# Designing a minibinder for an Rrf2 family transcriptional regulator

Target, an Rrf2 family transcriptional regulator: MMKTDGRLARMLHVLVHMGLLGGRETSERIAQMLNTNPVVVRRTLGALRESGIVVSEGGRGGGWKLIRSLDQITVLDVQRALVEGQMLPAPLSKDHPNCPVERASNAVLERAHCLAEAALRTAYSETTLAQIAETAVATK

Starting binder: GPPLNEDEQLDAFLERFRAQARRYGAEHPEARPLVEEILANIDRYFDAFVEFAMDNPQLPETQELYAALSAEDWDAFDAALEKVFERFMEELMQ

Folding the sequences together gives this model.
């Protein structure tokens, strides 16, 4: 069973917050947002750094800077930076791979998950982080 | 010596996570295939462990883990790590 993962939501919150405050934020403040430790922040933001969304500055107690403006980052860009492969992998059974019933039930699950993933990908690609920021400011 | 920078603390954390996985496998033969998977894919599972800890920030052992990391108190860190790792393994083995 696929587990709920808050990583995307956490990173969207951090990135939008950074953009609203001038594109920079310290490891300490990000750790407060994430209820974690500044050392863990360096690891947690690593995928975003590898994808060129942020860059780390300085050493101990350093900060983070957006490389791309919020209007150039989609929710899908962030999702792809955090997870390689499928967003909604089908929970397939491999107990009896030669069983035609197992293959048929797996095909149903795979088709359903493929359709759901395509829908999520489309929705995520249509939303920029700038749009999230605008909504947050407008709904104060 | 001087205090570790954040990258050095992270390296220490990762190495202690790896050691904890080995200890868990030695003490729990039923989990050994999963531990071998963790060790073979250490960066992926370390990221999952970090995320698991962030999902459980109110647990005393998570708070202890973070406090020990900041203090570079590696004995306290290992003790807290063992507790958080046990919960993480329970989640993975569901």
């Amino acid at each position: 069973m696929m587990k709920t993962d808050g990583r995307l939501a956490r990173m969207l919150h951090v990135l939008v917050h950074m953009g609203l405050l001038g594109g920079r934020e310290t490891s300490e403040r990000i750790a407060q947002m994430l209820n974690t430790n500044p050392v863990v922040v360096r690891r947690t933001l690593g995928a975003l750094r590898e994808s060129g969304i942020v860059v780390s500055e300085g050493g101990r107690g350093g900060g983070w800077k957006l490389i791309r403006s919020l209007d150039q980052i989609t929710v899908l860009d962030v999702q792809r930076a955090l997870v390689e492969g499928q967003m909604l992998p089908a929970p397939l059974s491999k107990d009896h791979p030669n069983c035609p019933v197992e293959r048929a039930s797996n095909a149903v699950l795979e088709r359903a998950h493929c359709l759901a993933e395509a829908a999520l990908r489309t929705a995520y690609s249509e939303t920029t982080l700038a749009q999230i920021a605008e909504t947050a400011v407008a709904t104060k | 010596g001087p205090p570790l920078n954040e990258d050095e603390q992270l390296d220490a954390f990762l190495e202690r996570f790896r050691a904890q996985a080995r200890r868990y496998g030695a003490e729990h033969p039923e989990a050994r295939p999963l531990v071998e998977e963790i060790l073979a894919n250490i960066d992926r599972y370390f990221d999952a462990f970090v995320e698991f800890a962030m999902d459980n920030p109110q647990l005393p052992e998570t708070q202890e883990l973070y406090a020990a990391l900041s203090a570079e108190d590696w004995d306290a860190f290992d003790a807290a790590l063992e507790k958080v790792f046990e919960r993480f393994m329970e989640e993975l083995m569901q």

However plausible they seem, the structures and binding outcomes here are all computed predictions, not measurements.

## Helix 3 and the target's arginines

Q: Suppose the starting binder takes on M54N/P57G/E91D. Is that an upgrade for predicted binding?

A: No, a downgrade. M54, on binder helix 3, rests against the target's R10, L34 and T36, whereas N54 hydrogen-bonds to T36 and T44. Loop residue P57 sits against target N35, which G57 only grazes. D91, on helix 5, gains a salt bridge to target K3. The new polar links may not repay the lost packing. The starting design remains the running best.

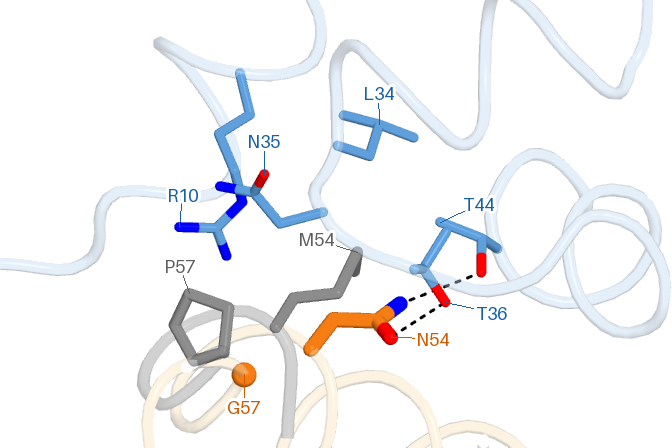
M54N and P57G near target R10, L34, N35, T36 and T44, with old side chains gray, new ones orange and target residues blue. Dashes in these pictures mark polar contacts in a single prediction; only those that persist from model to model count as bonds in the text.

Q: Does E6T/D47Y/E72Q reduce the binder's predicted hold on the target?

A: Yes, greatly, and no reliable bound structure emerges. In the running best, E6 on helix 1 lies against target P38, while D47 on helix 3 and E72 in a loop form salt bridges with target R43 and R60. Stripping acids from beside these arginines plausibly hurts, although no single mutation can be blamed.

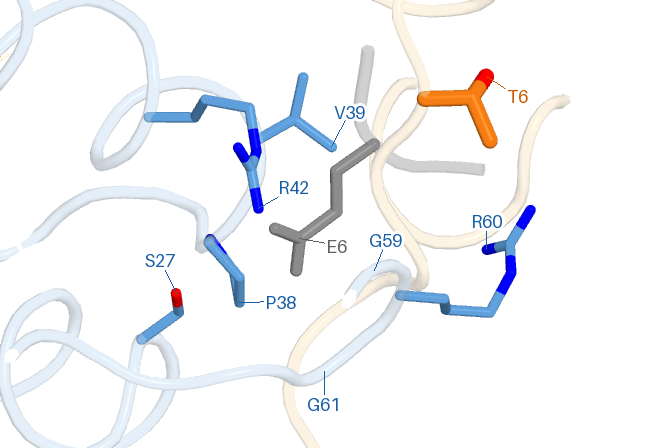
E6T, laid onto the earlier design's pose, near target P38, V39, R42 and R60.

Q: Does F46V/E51K/L92V leave predicted affinity intact?

A: No, it drops steeply, and the model cannot place the binder with confidence. Binder F46 normally leans on target R43, and E51 contacts target R7 and pairs with R10. L92 has no lasting contact. Valine probably covers less of R43, while lysine would bring a positive charge toward arginines.

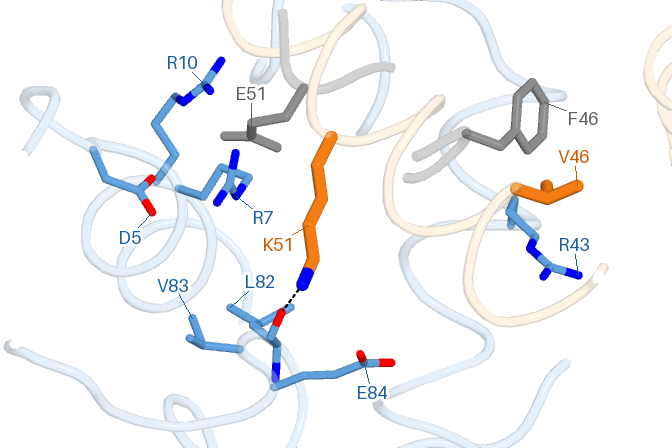
E51K and F46V with target D5, R7, R10 and R43.

Q: Suppose D7Q/F13Y/M54D is swapped in. Does predicted binding get an upgrade?

A: No, a large downgrade, with the binding mode left uncertain. On binder helix 1, D7 forms a salt bridge with target R42, and F13 brushes target V40. The candidate removes that acid, adds a hydroxyl at 13 and puts a charge where M54 meets target L34. Both polar replacements for M54 appear in losing candidates, suggesting a nonpolar preference, but neither comes alone.

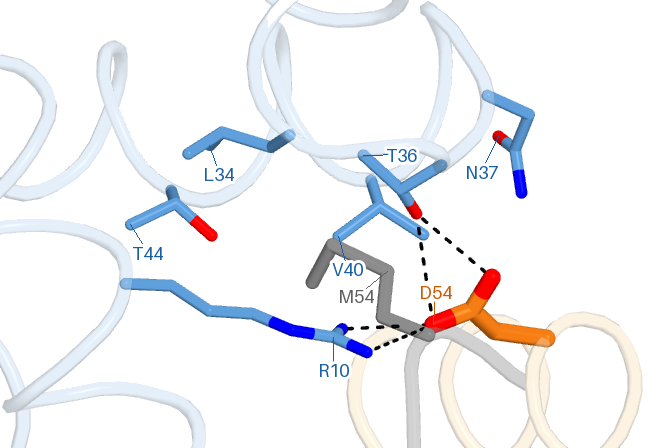
M54D with target R10, L34, T36 and T44.

Q: Does P3V/E6R/F46L loosen the predicted grip?

A: Yes, severely, and no trustworthy complex is found. In the running best, binder P3 skims target R60, E6 touches P38 and F46 lies against R43. An arginine at 6 might be repelled by the nearby target arginines, and leucine lacks the flat ring that suits an arginine's side chain.

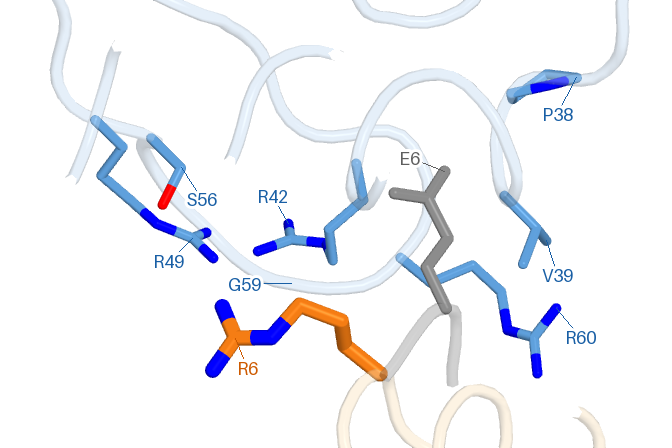
E6R, laid onto the earlier design's pose, near target P38, V39, R42 and R60.

## Around the target's V39 and V40

Q: Is predicted affinity intact after V50L/A53L/Y66F?

A: More than intact: it rises greatly. On binder helix 3, V50 only grazes target V40 and T44, but the longer L50 settles against V40 and R43. Position 53 has no steady target contact either way. On helix 4, F66 gives up the tyrosine's hydrogen bonds to target T36 and N37, still rests against both, and reaches V40. Better nonpolar cover of V40 is a likely reason, though the credit cannot be divided. This candidate becomes the running best.

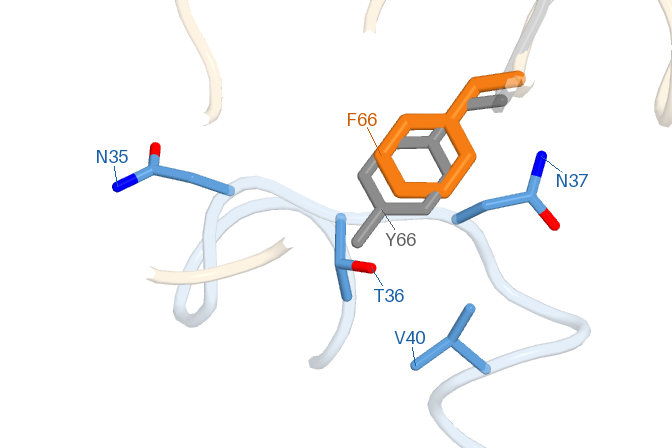
Y66F with target N35, T36, N37 and V40.

Q: Suppose D7W/F13L/L92M is added. Would that upgrade predicted binding?

A: No, it is a major downgrade, and the binder's placement becomes unreliable. Tryptophan cannot reproduce the salt bridge from binder D7 to target R42. F13 has only a glancing contact with target V40, so changing it may matter more for the binder's own fold. L92 has no regular target partner.

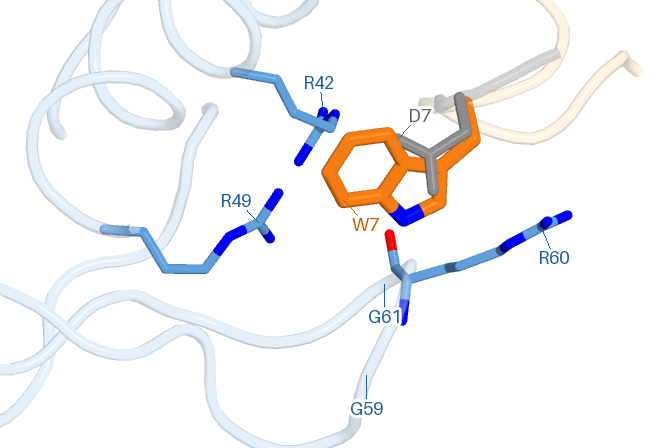
D7W with target R42, R49 and R60.

Q: Does E6Y reduce the predicted hold?

A: No, the hold is essentially unaffected. In the running best, binder E6 lightly touches target S27, P38, V39, R42 and G61. Y6 fits more closely against S27, P38, V39 and R42, and also meets E28, with a hydrogen bond. The extra contact brings no clear benefit, perhaps because an acid near R42 is worth about as much. E6 stays.

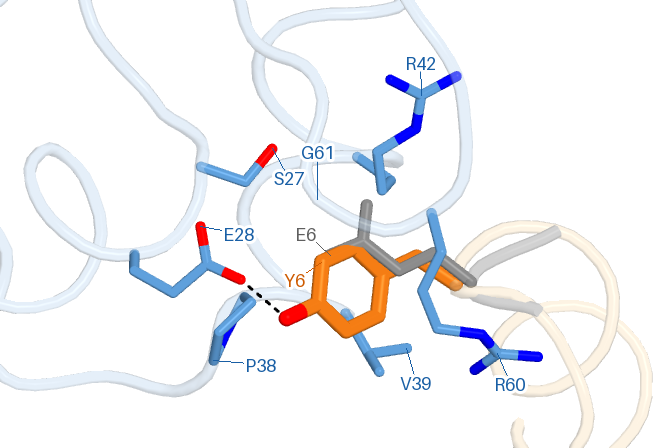
E6Y with target S27, E28, P38, V39 and R42.

Q: Does Q9F preserve predicted affinity?

A: No, affinity falls sharply. Glutamine and phenylalanine at this helix 1 position both lie against target V39, and binder E6 even gains a salt bridge to target R42. The contacts do not explain the loss. Because the mutation comes alone, it does show that a greasier side chain beside a valine is not automatically favored. Q9 stays.

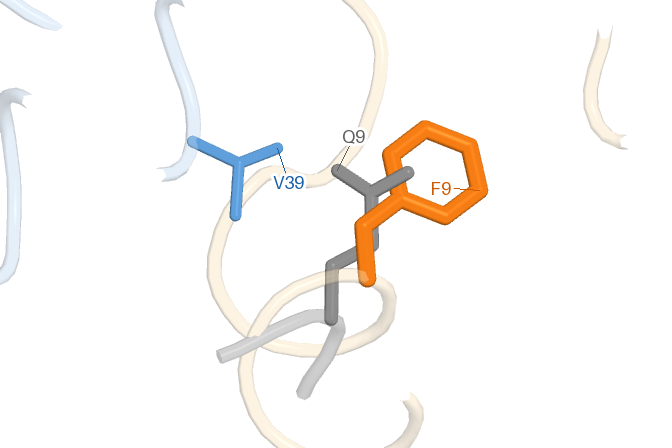
Q9F with target V39.

## The polar contacts of helices 3 and 4

Q: Suppose the running best receives F13V/D47Q/E91W. Is that a step up in predicted binding?

A: No, a long step down, and the model settles on no dependable arrangement. Binder D47 now bridges target R7 and R43, which neutral glutamine cannot do by charge. F13 and E91 only brush target V40 and K3, respectively. Losing the acid is a plausible cause, but shrinking F13 could also contribute.

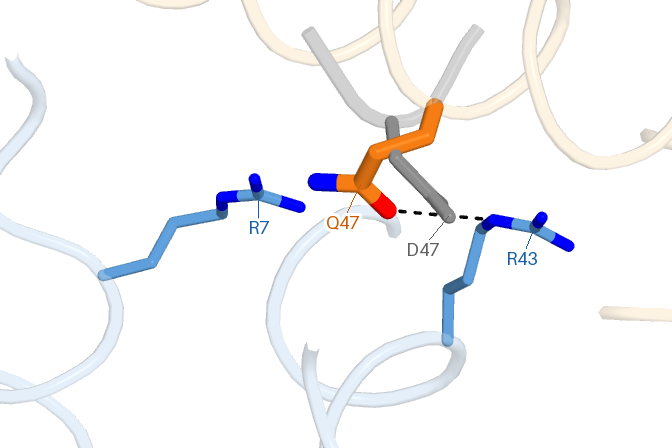
D47Q with target R7 and R43.

Q: Does S70D weaken the predicted hold?

A: No, the hold becomes firmer. On binder helix 4, serine and aspartate both hydrogen-bond to target N37, so the contacts alone do not account for the gain. A carboxylate may accept that bond better, or its charge may suit this arginine-rich face. S70D joins the running best.

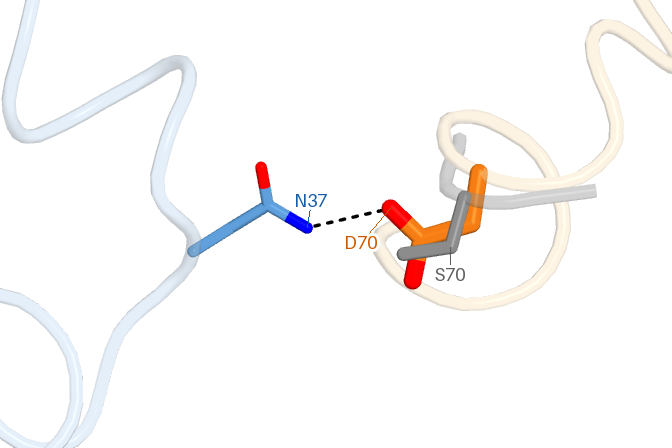
S70D with target N37.

Q: Does F13Y/D43E/F46V leave predicted affinity intact?

A: No, it plunges, and the bound structure is in doubt. Binder D43 holds target R43 through a salt bridge and a hydrogen bond involving the backbone, while F46 lies against the same arginine. Glutamate keeps the charge but changes the reach, and valine removes the ring. These changes may disturb the fit around R43, though F13Y, near target V40, could share the blame.

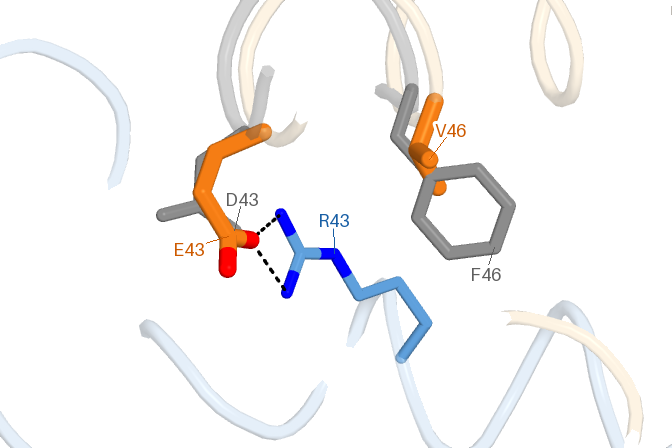
D43E and F46V with target R43.

Q: Suppose E51Y is swapped in alone. Is that an upgrade for predicted binding?

A: No, more of a wash. Binder E51 pairs with target R10 and hydrogen-bonds to the backbone of R7, but sits near the like-charged target D5. Y51 instead lies against D5, R7, R10 and T44, while binder D47 loses its contact with R7. Broader packing and relief from repulsion seem to offset the lost salt bridges. The running best is unchanged.

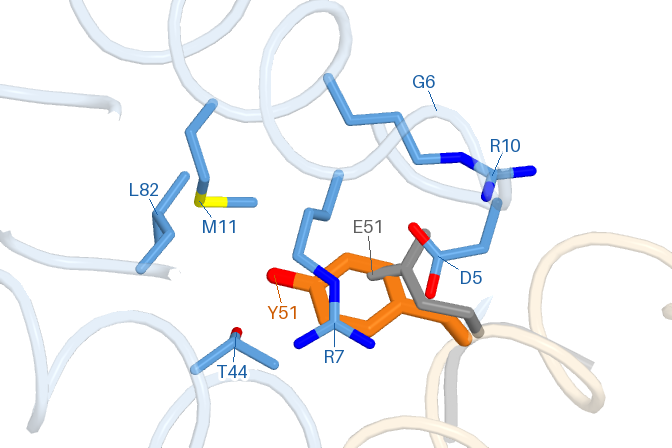
E51Y with target D5, R7, R10 and T44.

## Helix 1 and the rim of the interface

Q: Does E6R/L10M/F66L reduce the predicted hold?

A: Yes, by a wide margin. Binder E6 here touches target R42 and R60 and hydrogen-bonds to the backbone of G61, whereas R6 rests only on P38. M10 keeps the leucine's contacts with target V39 and R43 but loses R42. L66 keeps target T36 but loses N37 and V40. The hydrogen bonds from binder D70 to N37 and from E51 to R7 also vanish, suggesting that the interface loosens broadly.

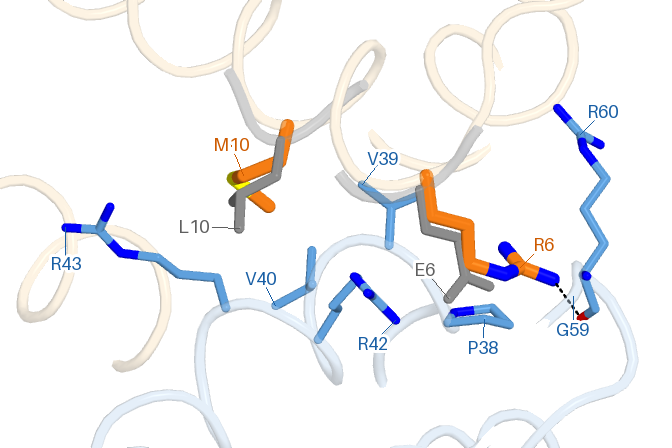
E6R and L10M with target P38, V39, R42, R43 and R60.

Q: Does predicted affinity survive P3S?

A: Yes, it is about the same. P3, in the binder's opening loop, only skims target R60, and serine makes no lasting contact. Binder E6 also stops resting against target R42, at little apparent cost. Position 3 seems peripheral, and the mutation is not kept.

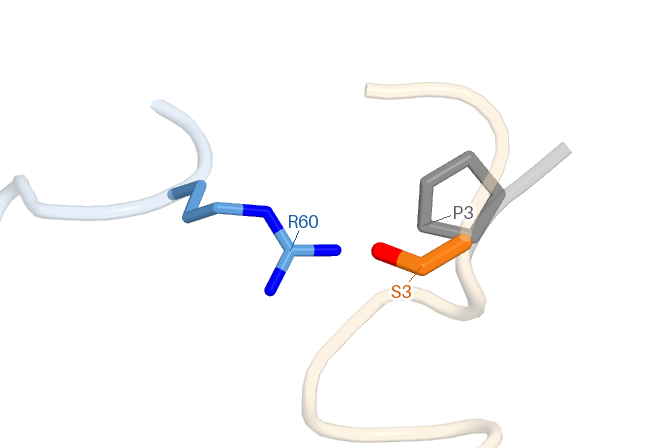
P3S with target R60.

Q: Suppose R22E is introduced. Would predicted binding be upgraded?

A: No, it comes out about even. Neither side chain at this helix 1 position makes steady contact with the target, although binder Y45 picks up a contact with target M2. Adding negative charge away from the interface evidently does little here. R22 stays.

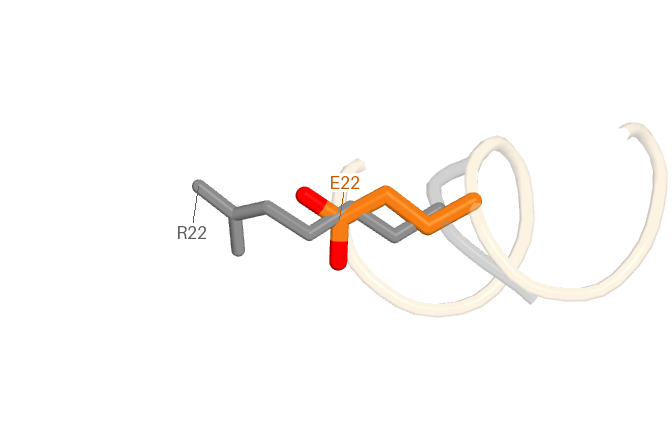
R22E, with no target residue close enough to be drawn.

Q: Does N5S/D47K/M93L slacken the predicted hold?

A: Yes, drastically, and no convincing docked structure results. Binder N5 only grazes target R60, and M93 has no steady partner. D47, however, forms salt bridges with target R7 and R43, which would repel a lysine. That reversal is the likeliest cause. Every candidate replacing D47 fares badly, although each carries other mutations.

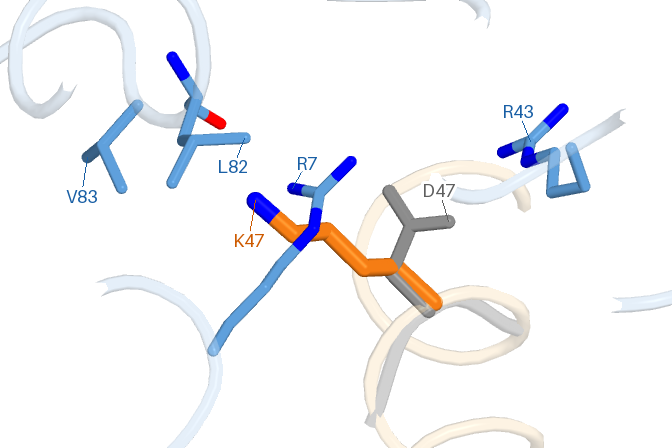
D47K, laid onto the earlier design's pose, with target R7 and R43.

Q: Does E51Y/E72W/E86R leave predicted affinity intact?

A: It actually increases it. Binder Y51 again trades the glutamate's polar links for packing against target D5, R7, R10 and T44. W72 gives up the salt bridge to target R60 without finding a new partner, and position 86, on helix 5, has no steady contact before or after. Binder A48 gains target M2, while D47 loses R7 and E6 loses its bond to G61. Since E51Y alone is neutral, the gain seems to need at least one of the other mutations, for reasons the contacts do not reveal. All three enter the running best.

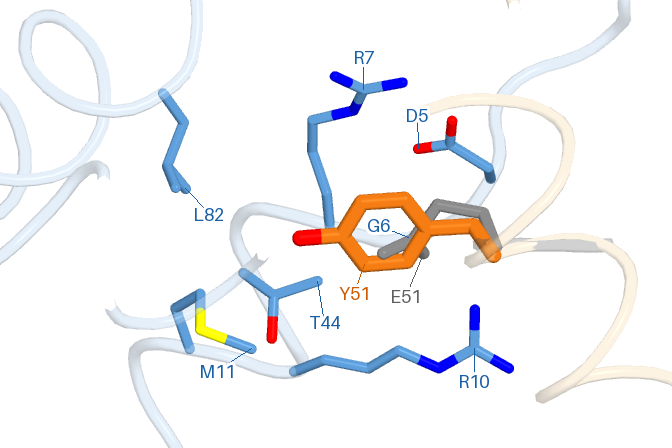
E51Y with target D5, R7, R10 and T44.

## What the target wants

The best design overall carries V50L/E51Y/A53L/Y66F/S70D/E72W/E86R. It is predicted to bind far better than the starting design, with a confidently modelled interface.

Its sequence: GPPLNEDEQLDAFLERFRAQARRYGAEHPEARPLVEEILANIDRYFDAFLYFLMDNPQLPETQELFAALDAWDWDAFDAALEKVFRRFMEELMQ

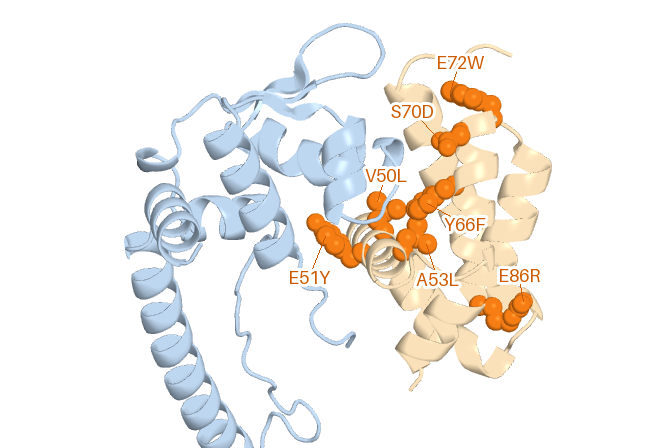
The whole final complex, with the target pale blue, the binder pale orange and side chains that differ from the start as orange spheres.

The predictions favor a nonpolar center bordered by acids. Binder L50 and F66 cover target V40, L10 and L69 meet V39, and M54 lies against R10, L34 and T36. Larger nonpolar side chains at 50 and 53, together with phenylalanine at 66, give the biggest gain.

Target R43 is the hub, and the models favor surrounding it with aspartates at binder positions 43 and 47 and with packing from L10, F46 and L50. Binder D55 pairs with target R10, and aspartate is preferred to serine at 70, facing target N37. Position 51 accepts glutamate or tyrosine, as does position 6.

The predictions argue against phenylalanine at binder position 9, where glutamine meets target V39 and, in the final design, hydrogen-bonds to R42. They also discourage positive charges at 6, 47 or 51, polar residues at 54, smaller side chains at 46 or 66, and replacing D7 or F13, although those warnings all rest on combined mutations.